The starting design is an 89-residue minibinder that rests its third and fourth helices against a radical SAM protein, on a site made mostly of loops with a few strand residues alongside. The structures are modeled, so every effect on binding is a prediction, not a measurement.

Target sequence: MLIKGVTDEDFVNYRVPSMFIATNECTFKCDHDAGEAVCQNSSLPKMKTYNVKIDDLVKRYLSNDITHAVVFGGLEPFDQYIDIYDFISVLRYQYECLDPVVIYTGYNKNEIDGKISFMASMPNIIVKFGRFIPGHEKHFDEVLGVNLASDNQYAEQIS

Starting binder sequence: MVKEIRELYDELIEQLEPLLENPDFRYYAEEFLRALLVEKDKDKVIYALNQMVIVTHELVQSGERPDMPLTEEEMELIKEIVRFARKMN

Modelled complex:
Amino acid sequence: MLIKGVTDEDFVNYRVPSMFIATNECTFKCDHDAGEAVCQNSSLPKMKTYNVKIDDLVKRYLSNDITHAVVFGGLEPFDQYIDIYDFISVLRYQYECLDPVVIYTGYNKNEIDGKISFMASMPNIIVKFGRFIPGHEKHFDEVLGVNLASDNQYAEQIS
Amino acid sequence: MVKEIRELYDELIEQLEPLLENPDFRYYAEEFLRALLVEKDKDKVIYALNQMVIVTHELVQSGERPDMPLTEEEMELIKEIVRFARKMN
């Protein structure tokens, strides 16, 4: 799968220490979207892209004795839906690991209903929905254990 | 594992002492000790520690703390506390 990078021990995107995987794909046109939404990751699209094997990422996660969750963020994780599904499938069914998988998306839930339903066939998945909207208030999200940047964003345990 | 965790935590807090002036940091610093010593709940120990790191990052973002949230030494102490906490019970 194509990624921007990995933080092996991330403490700031979920309620437990996590491997953070920054995904590479985004269908949002940030220069066109300036009137509709503001991209929070304005420097991230310019970073180098890496092609990594999903099995290698899963083994890297499992070899870490600090982290108890995987977090997908970066550009738009649901634009790489198949790669994320394959990662979770390997983690759950090849390695029998039930640690939480958290997926940050800019989509609203109703924009990706079908993908959510299909993803929910695998256990212990959390999704954060909603784009950042400038001028909206931050709020604490109890599911993630973090503050989300605008009050339209929320997380939900989907499975 | 409680003794080892407490020794590492005391070293961490000595280095982070100025952060105890912040109410959110102090709250989770106290919750860590309650989780460790009273409840003996490893998940709450790890959660409280994780929240202390989050508060530190938020203080950097707001400009209340300069440069970087935590030093390499402080992060290694935090990681070691997590390793011991996972072995509680």
């Amino acid at each position: 799968m194509l990624i921007k990078g990995v933080t092996d021990e991330d403490f700031v995107n979920y309620r437990v220490p996590s491997m953070f995987i920054a995904t590479n794909e985004c269908t949002f046109k940030c220069d066109h979207d300036a009137g509709e939404a503001v991209c929070q990751n304005s420097s991230l699209p310019k970073m180098k892209t890496y092609n990594v094997k999903i099995d290698d990422l899963v083994k890297r996660y499992l070899s870490n004795d600090i982290t108890h969750a995987v977090v997908f963020g970066g550009l738009e994780p649901f634009d790489q839906y198949i790669d994320i599904y394959d990662f979770i499938s390997v983690l759950r069914y090849q390695y029998e690991c039930l640690d939480p998988v958290v997926i940050y998306t800019g989509y609203n839930k109703n924009e990706i209903d079908g993908k959510i339903s299909f993803m929910a066939s695998m256990p212990n998945i959390i999704v954060k929905f909603g784009r950042f909207i400038p001028g909206h208030e931050k709020h604490f999200d109890e599911v993630l254990g973090v503050n989300l940047a605008s009050d339209n964003q929320y997380a939900e345990q989907i499975s | 594992m409680v003794k080892e965790i407490r020794e590492l935590y005391d070293e961490l807090i000595e280095q982070l002492e100025p952060l105890l002036e912040n109410p959110d940091f102090r709250y989770y610093a106290e919750e860590f000790l309650r989780a460790l010593l009273v409840e003996k709940d490893k998940d709450k120990v790890i959660y409280a520690l994780n929240q202390m790191v989050i508060v530190t990052h938020e203080l950097v973002q707001s400009g209340e703390r300069p440069d970087m949230p935590l030093t390499e030494e402080e992060m290694e102490l935090i990681k070691e506390i997590v390793r011991f906490a996972r072995k509680m019970n």

The binder's N50, V53, M75, I78 and V82 gather around the target's F11. Helix 3 also meets target residues V12, Y14, R15, V16, P17, G145 and N147, while helix 4 reaches E9, P17, D65, I66 and H68. Each round swaps a few residues in the running best, initially the starting design.

## Round 1: L16R/L37E

Binder residues L16 and L37, in helices 1 and 2, have no steady contact with the target. What happens when both become charged?

Prediction: The design ranks higher, and L16R/L37E is carried forward. Neither new side chain engages the target, so contacts do not explain the gain.

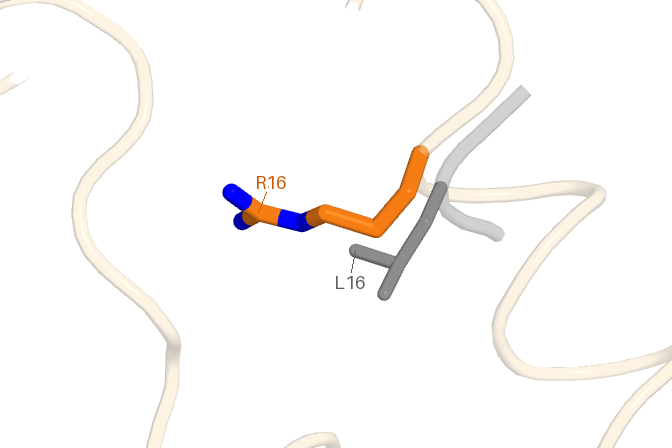
L16R, with no target residue close enough to draw; close-ups show old side chains in gray, new ones in orange and target residues in blue. These views use one predicted model apiece and draw its polar contacts as dashes; the description keeps to bonds found in a majority of the models.

## Round 2: Y47L/I54F/K79Q

The binder's Y47 lies against target R15 and I54 against V12, while K79 touches I66 and forms a salt bridge with E9. How does this triple swap fare?

Prediction: It ranks far lower, with no reliable placement on the target. The lost charge pair, the lost ring at 47 or the added bulk at 54 could each contribute.

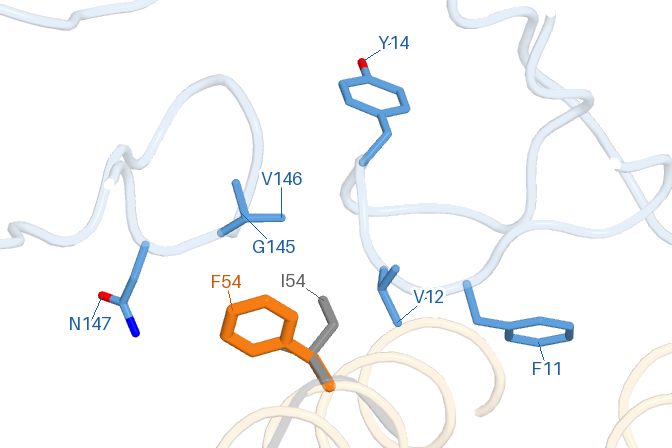
I54F overlaid on the earlier pose, near target F11, V12 and V146.

## Round 3: N50I/V53K

Binder N50 hydrogen-bonds to the backbone of target F11 and Y14 and touches F11 and V16. Binder V53 also touches F11. What do isoleucine and lysine do here?

Prediction: The pair comes out far behind, and the model cannot settle on a pose. Isoleucine cannot make the amide's hydrogen bonds, and lysine brings charge beside a nonpolar ring, so both are plausible causes.

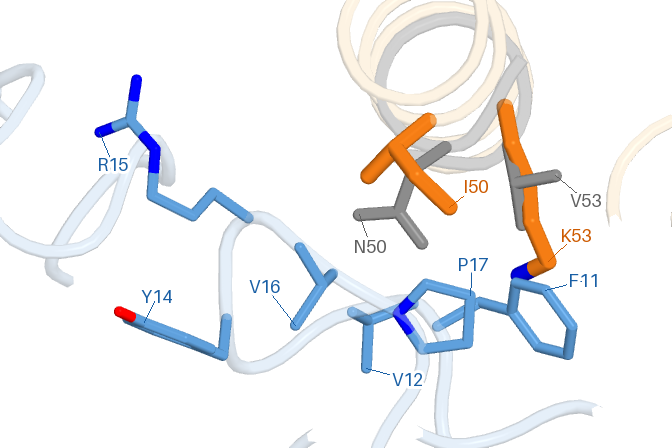
N50I/V53K beside target F11, Y14 and V16.

## Round 4: Q51F/I54N/I78R

Binder Q51 hydrogen-bonds to the backbone of target G145, while I54 and I78 contact V12 and F11 respectively. What follows from reversing polar and nonpolar character at all three?

Prediction: The variant is a much poorer predicted binder, lacking a dependable pose. It probably gives up both a hydrogen bond and hydrophobic cover for the target's loop.

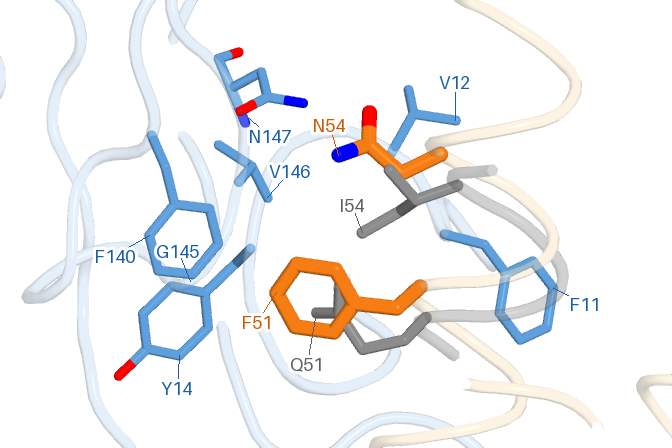
Q51F/I54N near target V12, G145 and V146.

## Round 5: Y47F/N50D

Binder Y47 rests on target R15, and N50 bonds to the backbone of F11 and Y14. How does the design respond to losing a hydroxyl and turning an amide into an acid?

Prediction: It ranks far lower. The binder adopts a different pose, where D50 hydrogen-bonds to target Y81 and pairs with K115, and F47 has no steady partner. Aspartate lacks asparagine's hydrogen-bond donor, which may make the original site less suitable.

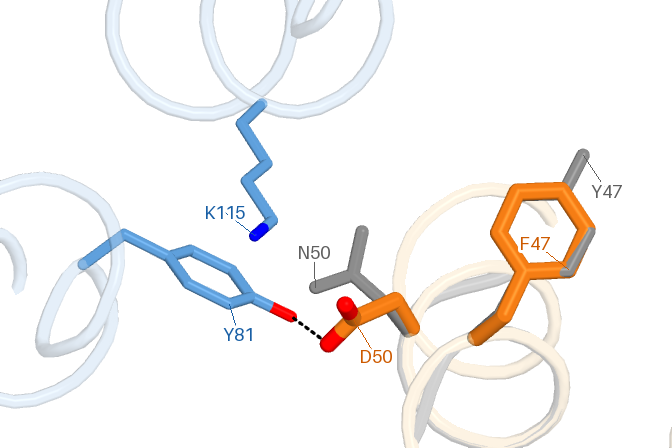
N50D/Y47F with the two binders superimposed, beside target Y81 and K115.

## Round 6: E30N/L49I/D67E

Binder E30 in helix 2, L49 in helix 3 and D67 in a loop all lack steady target contacts. Do these swaps matter?

Prediction: Together they are predicted to be harmless but bring no gain, so they are not kept. The new residues also stay off the target, although binder K79 now touches F11.

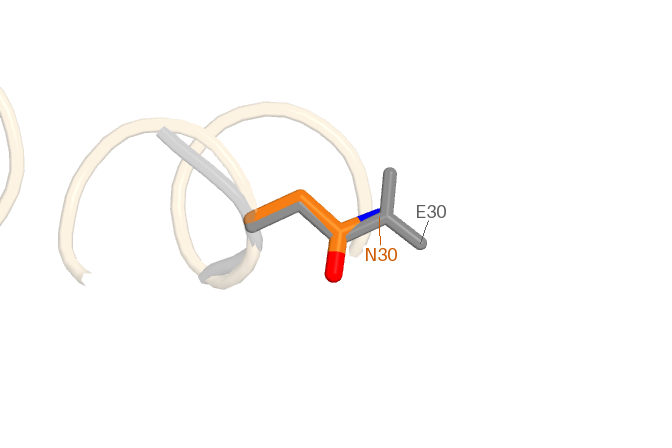
E30N, with no target residue near enough to show.

## Round 7: I46T/E58K/R86G

Binder I46 touches target P17, E58 hydrogen-bonds to N147, and R86 hydrogen-bonds to H68 and the I66 backbone. What comes of two smaller side chains and a charge reversal?

Prediction: The combination is predicted to be very harmful. T46 still meets P17, but K58 touches N147 without a hydrogen bond, and G86 loses hold of the target. Binder K79 no longer packs against E9, nor V82 against F11. Losing polar anchors at both ends of the interface is a likely reason.

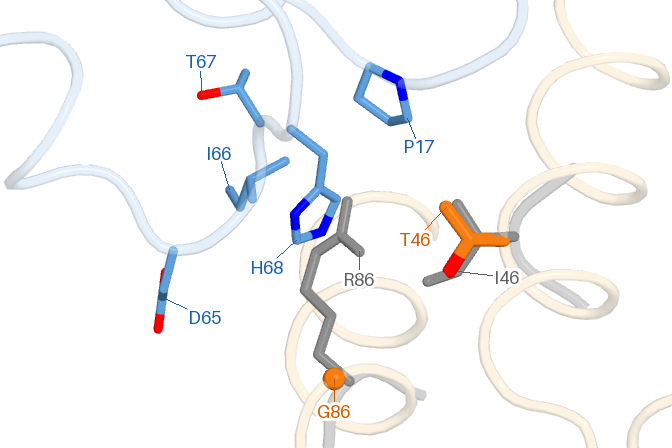
R86G/I46T near target P17, I66 and H68.

## Round 8: M75K/R83Y/R86K

In helix 4, binder M75 contacts target F11, R83 touches I66 and forms a salt bridge with D65, and R86 bonds to I66 and H68. How does redistributing the positive charges play out?

Prediction: The variant falls far behind, with no trustworthy pose. Tyrosine cannot form the salt bridge, and a charge beside F11 may be costly, though no swap is isolated.

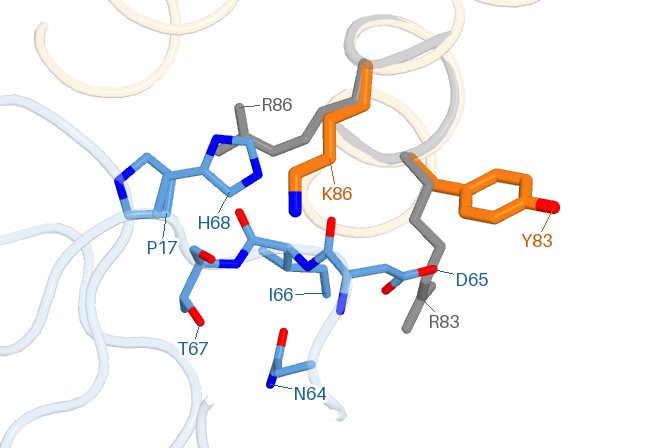
R86K/R83Y overlaid on the earlier pose, near target D65, I66 and H68.

## Round 9: N50D/Q51K

Binder N50 and Q51 both bond to target backbone, the first at F11 and Y14, the second at G145. What if both amides become charged?

Prediction: The design ranks much lower. K51 keeps the G145 bond, but D50 merely touches F11, its backbone bonds gone. As in round 5, this suggests that position 50 needs a hydrogen-bond donor.

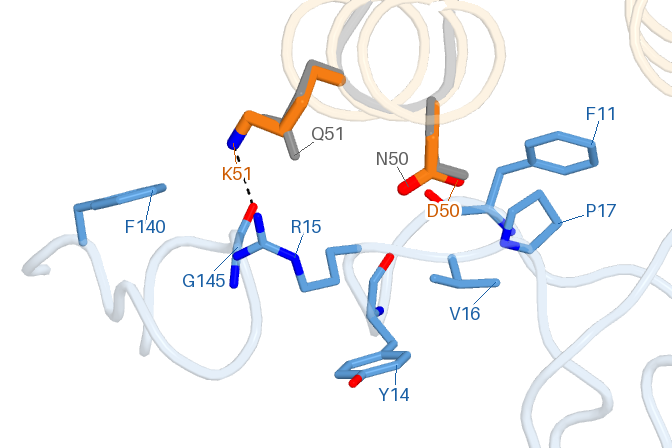
N50D/Q51K among target F11, Y14 and G145.

## Round 10: Y47Q/I78D/V82W

Binder Y47 contacts target R15, I78 contacts F11, and V82 sits against F11 and I66. How do glutamine, aspartate and tryptophan compare?

Prediction: They make a far poorer predicted binder whose placement is uncertain. An acid beside F11 and a large ring in valine's space could each disrupt the hydrophobic cluster.

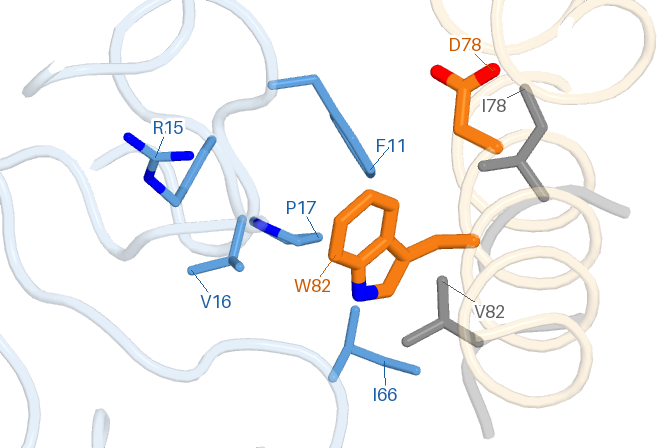
V82W/I78D near target F11, P17 and I66.

## Round 11: N50L/R86Q

Binder N50 bonds to the target backbone at F11 and Y14, and R86 to H68 and the I66 backbone. What is the effect of leucine and glutamine?

Prediction: The pair comes out behind. Q86 preserves arginine's hydrogen bonds, while L50 nestles against F11, R15, V16 and P17 without making any. Binder K79 gains contact with F11 and V82 loses it. Broader packing seems not to replace the backbone bonds, though the missing charge at 86 may also count.

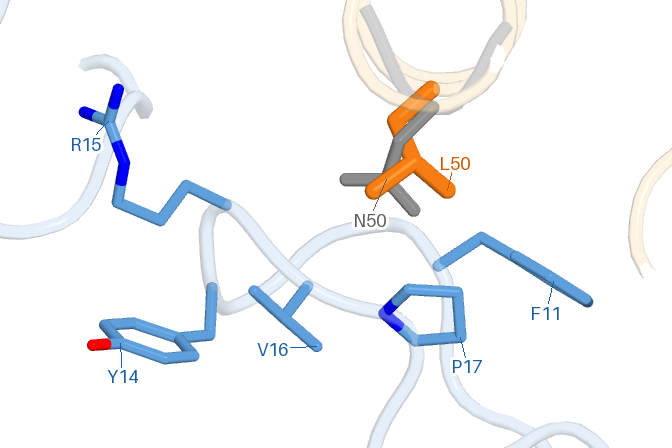
N50L against target F11, R15, V16 and P17.

## Round 12: N22D/L49I/E58D

Binder N22, in a loop, and L49 make no steady target contact, while E58 hydrogen-bonds to target N147. What do these conservative swaps do?

Prediction: The design comes out ahead, and N22D/L49I/E58D joins the running best. D58 keeps the N147 bond, and D22 and I49 stay off the target. Binder N50 adds a bond to the R15 backbone, and K79 touches F11. The shorter acid may seat helix 3 more snugly, but the credit cannot be assigned to one swap.

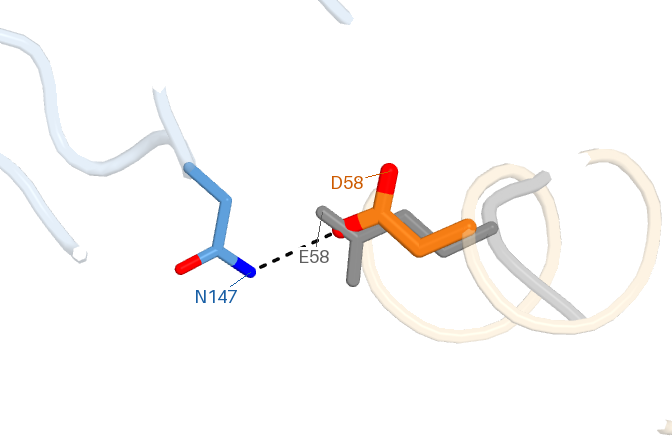
E58D beside target N147.

## Round 13: Y47F/K79Q/R86K

Binder Y47 lies on target R15. K79 pairs with E9 and touches F11 and I66, while R86 bonds to H68 and the I66 backbone. How do these substitutes perform?

Prediction: They rank far lower, although each still reaches the target. F47 stays on R15, K86 bonds to H68 and the D65 backbone, and Q79 trades the E9 salt bridge for a hydrogen bond and leaves F11. Binder N50 loses its R15 bond. The missing charge pair is one suspect, as in round 2.

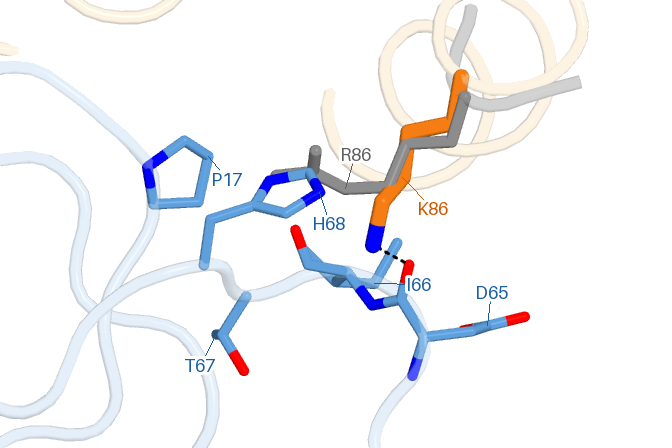
R86K near target D65, I66 and H68.

## Round 14: Y47F/I54K

Binder Y47 touches target R15, and I54 touches V12. What happens with phenylalanine at the first and lysine at the second?

Prediction: The swaps are predicted to be harmful. F47 keeps its contact, and K54 reaches F11, V12 and V146 and bonds to the backbone of Y14 and G145. However, binder K79 and V82 both leave F11. The new contacts may come at the expense of that packing, or the tyrosine hydroxyl may matter.

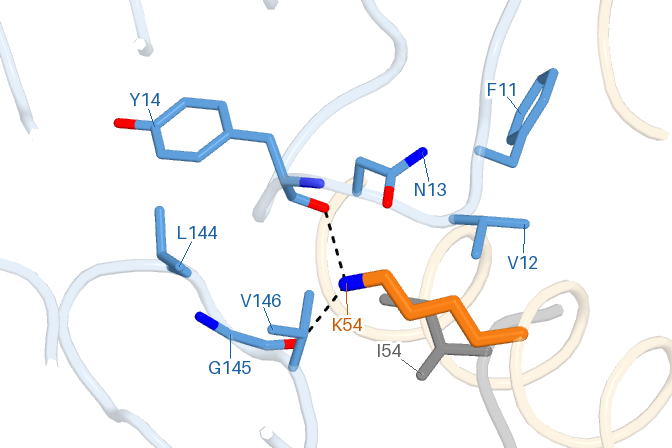
I54K among target F11, V12, Y14, G145 and V146.

## Round 15: I54Y/V82F

Binder I54 contacts target V12, and V82 contacts F11, P17 and I66. How do aromatic rings fare in their place?

Prediction: The result is a poorer predicted binder. Both rings keep the old partners, but binder I46 shifts from P17 to V16, N50 loses its R15 bond, and D58 loses its N147 bond. The extra bulk probably nudges helix 3 out of position.

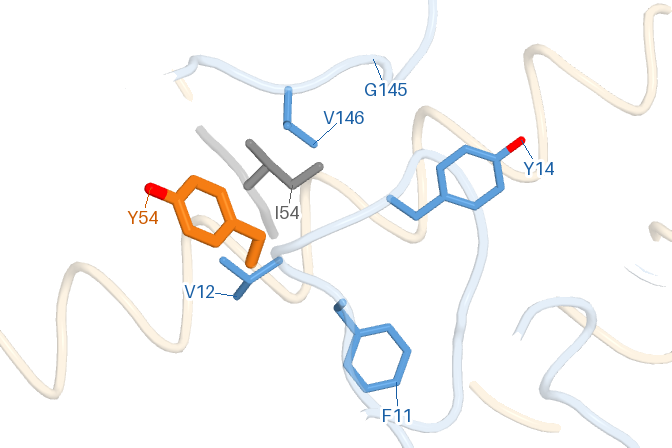
I54Y near target F11, V12 and V146.

## Round 16: Q51Y/D58E

Binder Q51 bonds to the backbone of target G145, and D58 to N147. What follows from adding a tyrosine and restoring the original glutamate?

Prediction: The variant ranks lower. Both hydrogen bonds persist, and Y51 also packs against R15 and G145. Yet binder N50 loses its F11 backbone bond, K79 leaves F11, and V82 leaves P17. Either larger side chain could be disturbing the fit.

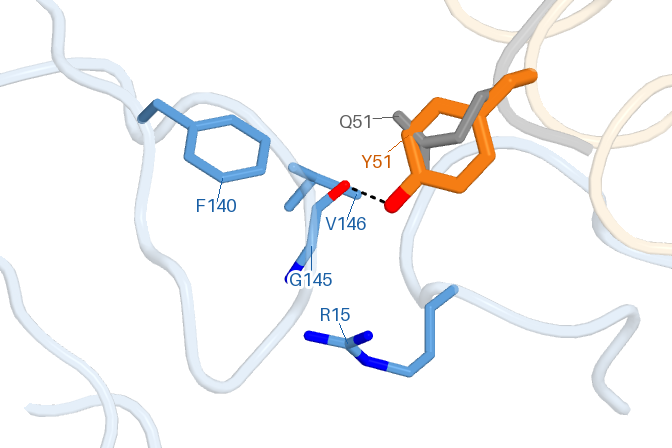
Q51Y beside target R15, F140 and G145.

## Round 17: D58L/V82S

Binder D58 hydrogen-bonds to target N147, and V82 sits among F11, P17 and I66. What if the polar residue becomes nonpolar and the nonpolar one polar?

Prediction: The pair comes out far behind, and no convincing pose emerges. Leucine cannot hydrogen-bond to N147, and serine is probably too small and polar for valine's hydrophobic niche.

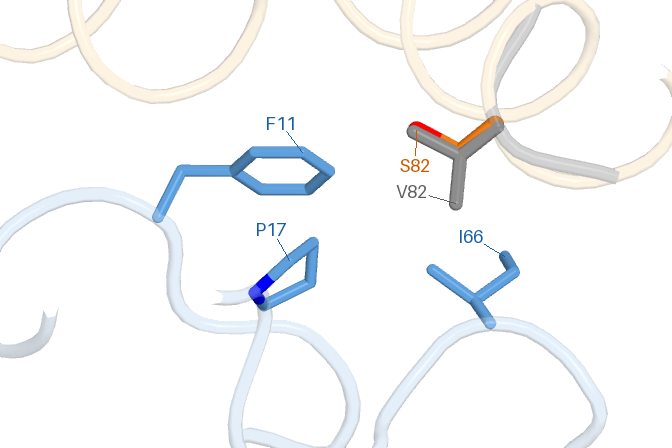
V82S overlaid on the earlier pose, near target F11, P17 and I66.

## What this target wants

The best design overall comes from round 12 and carries L16R/N22D/L37E/L49I/E58D. It ranks higher than the start, and its interface is modeled with confidence.

Final binder sequence: MVKEIRELYDELIEQREPLLEDPDFRYYAEEFLRALEVEKDKDKVIYAINQMVIVTHDLVQSGERPDMPLTEEEMELIKEIVRFARKMN

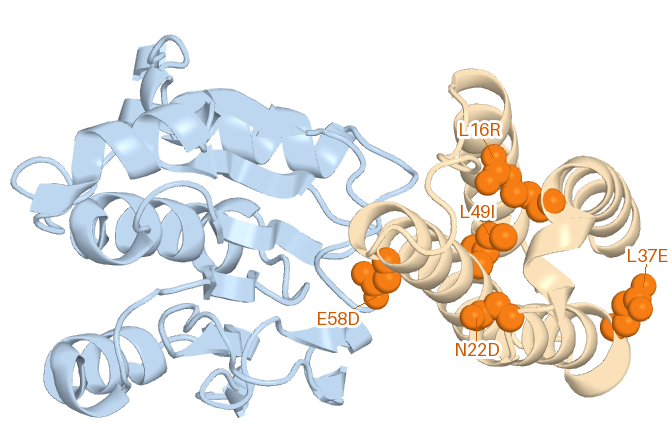
The final complex, with the target pale blue, the binder pale orange and side chains that differ from the start as orange spheres.

Every round combines swaps, so preferences at single positions are inferences. The predictions favor nonpolar side chains of moderate size around the target's F11, V12 and P17, supplied by binder I46, V53, I54, M75, I78 and V82, with Y47 against target R15 and H57 against V12.

They also favor asparagine at binder position 50, bonding to the backbone of target F11, Y14 and R15, glutamine at 51 for the G145 backbone, and a short acid at 58 for N147. On helix 4, they favor keeping K79 and R83 opposite target E9 and D65, and R86 bonded to H68 and the I66 backbone.

The changes to avoid, on these predictions, are acidic or nonpolar residues at 50, new charges around target F11, bulky rings at 51, 54 or 82, and loss of helix 4's positive charges. Extra contacts at one position are no gain if the surrounding fit suffers.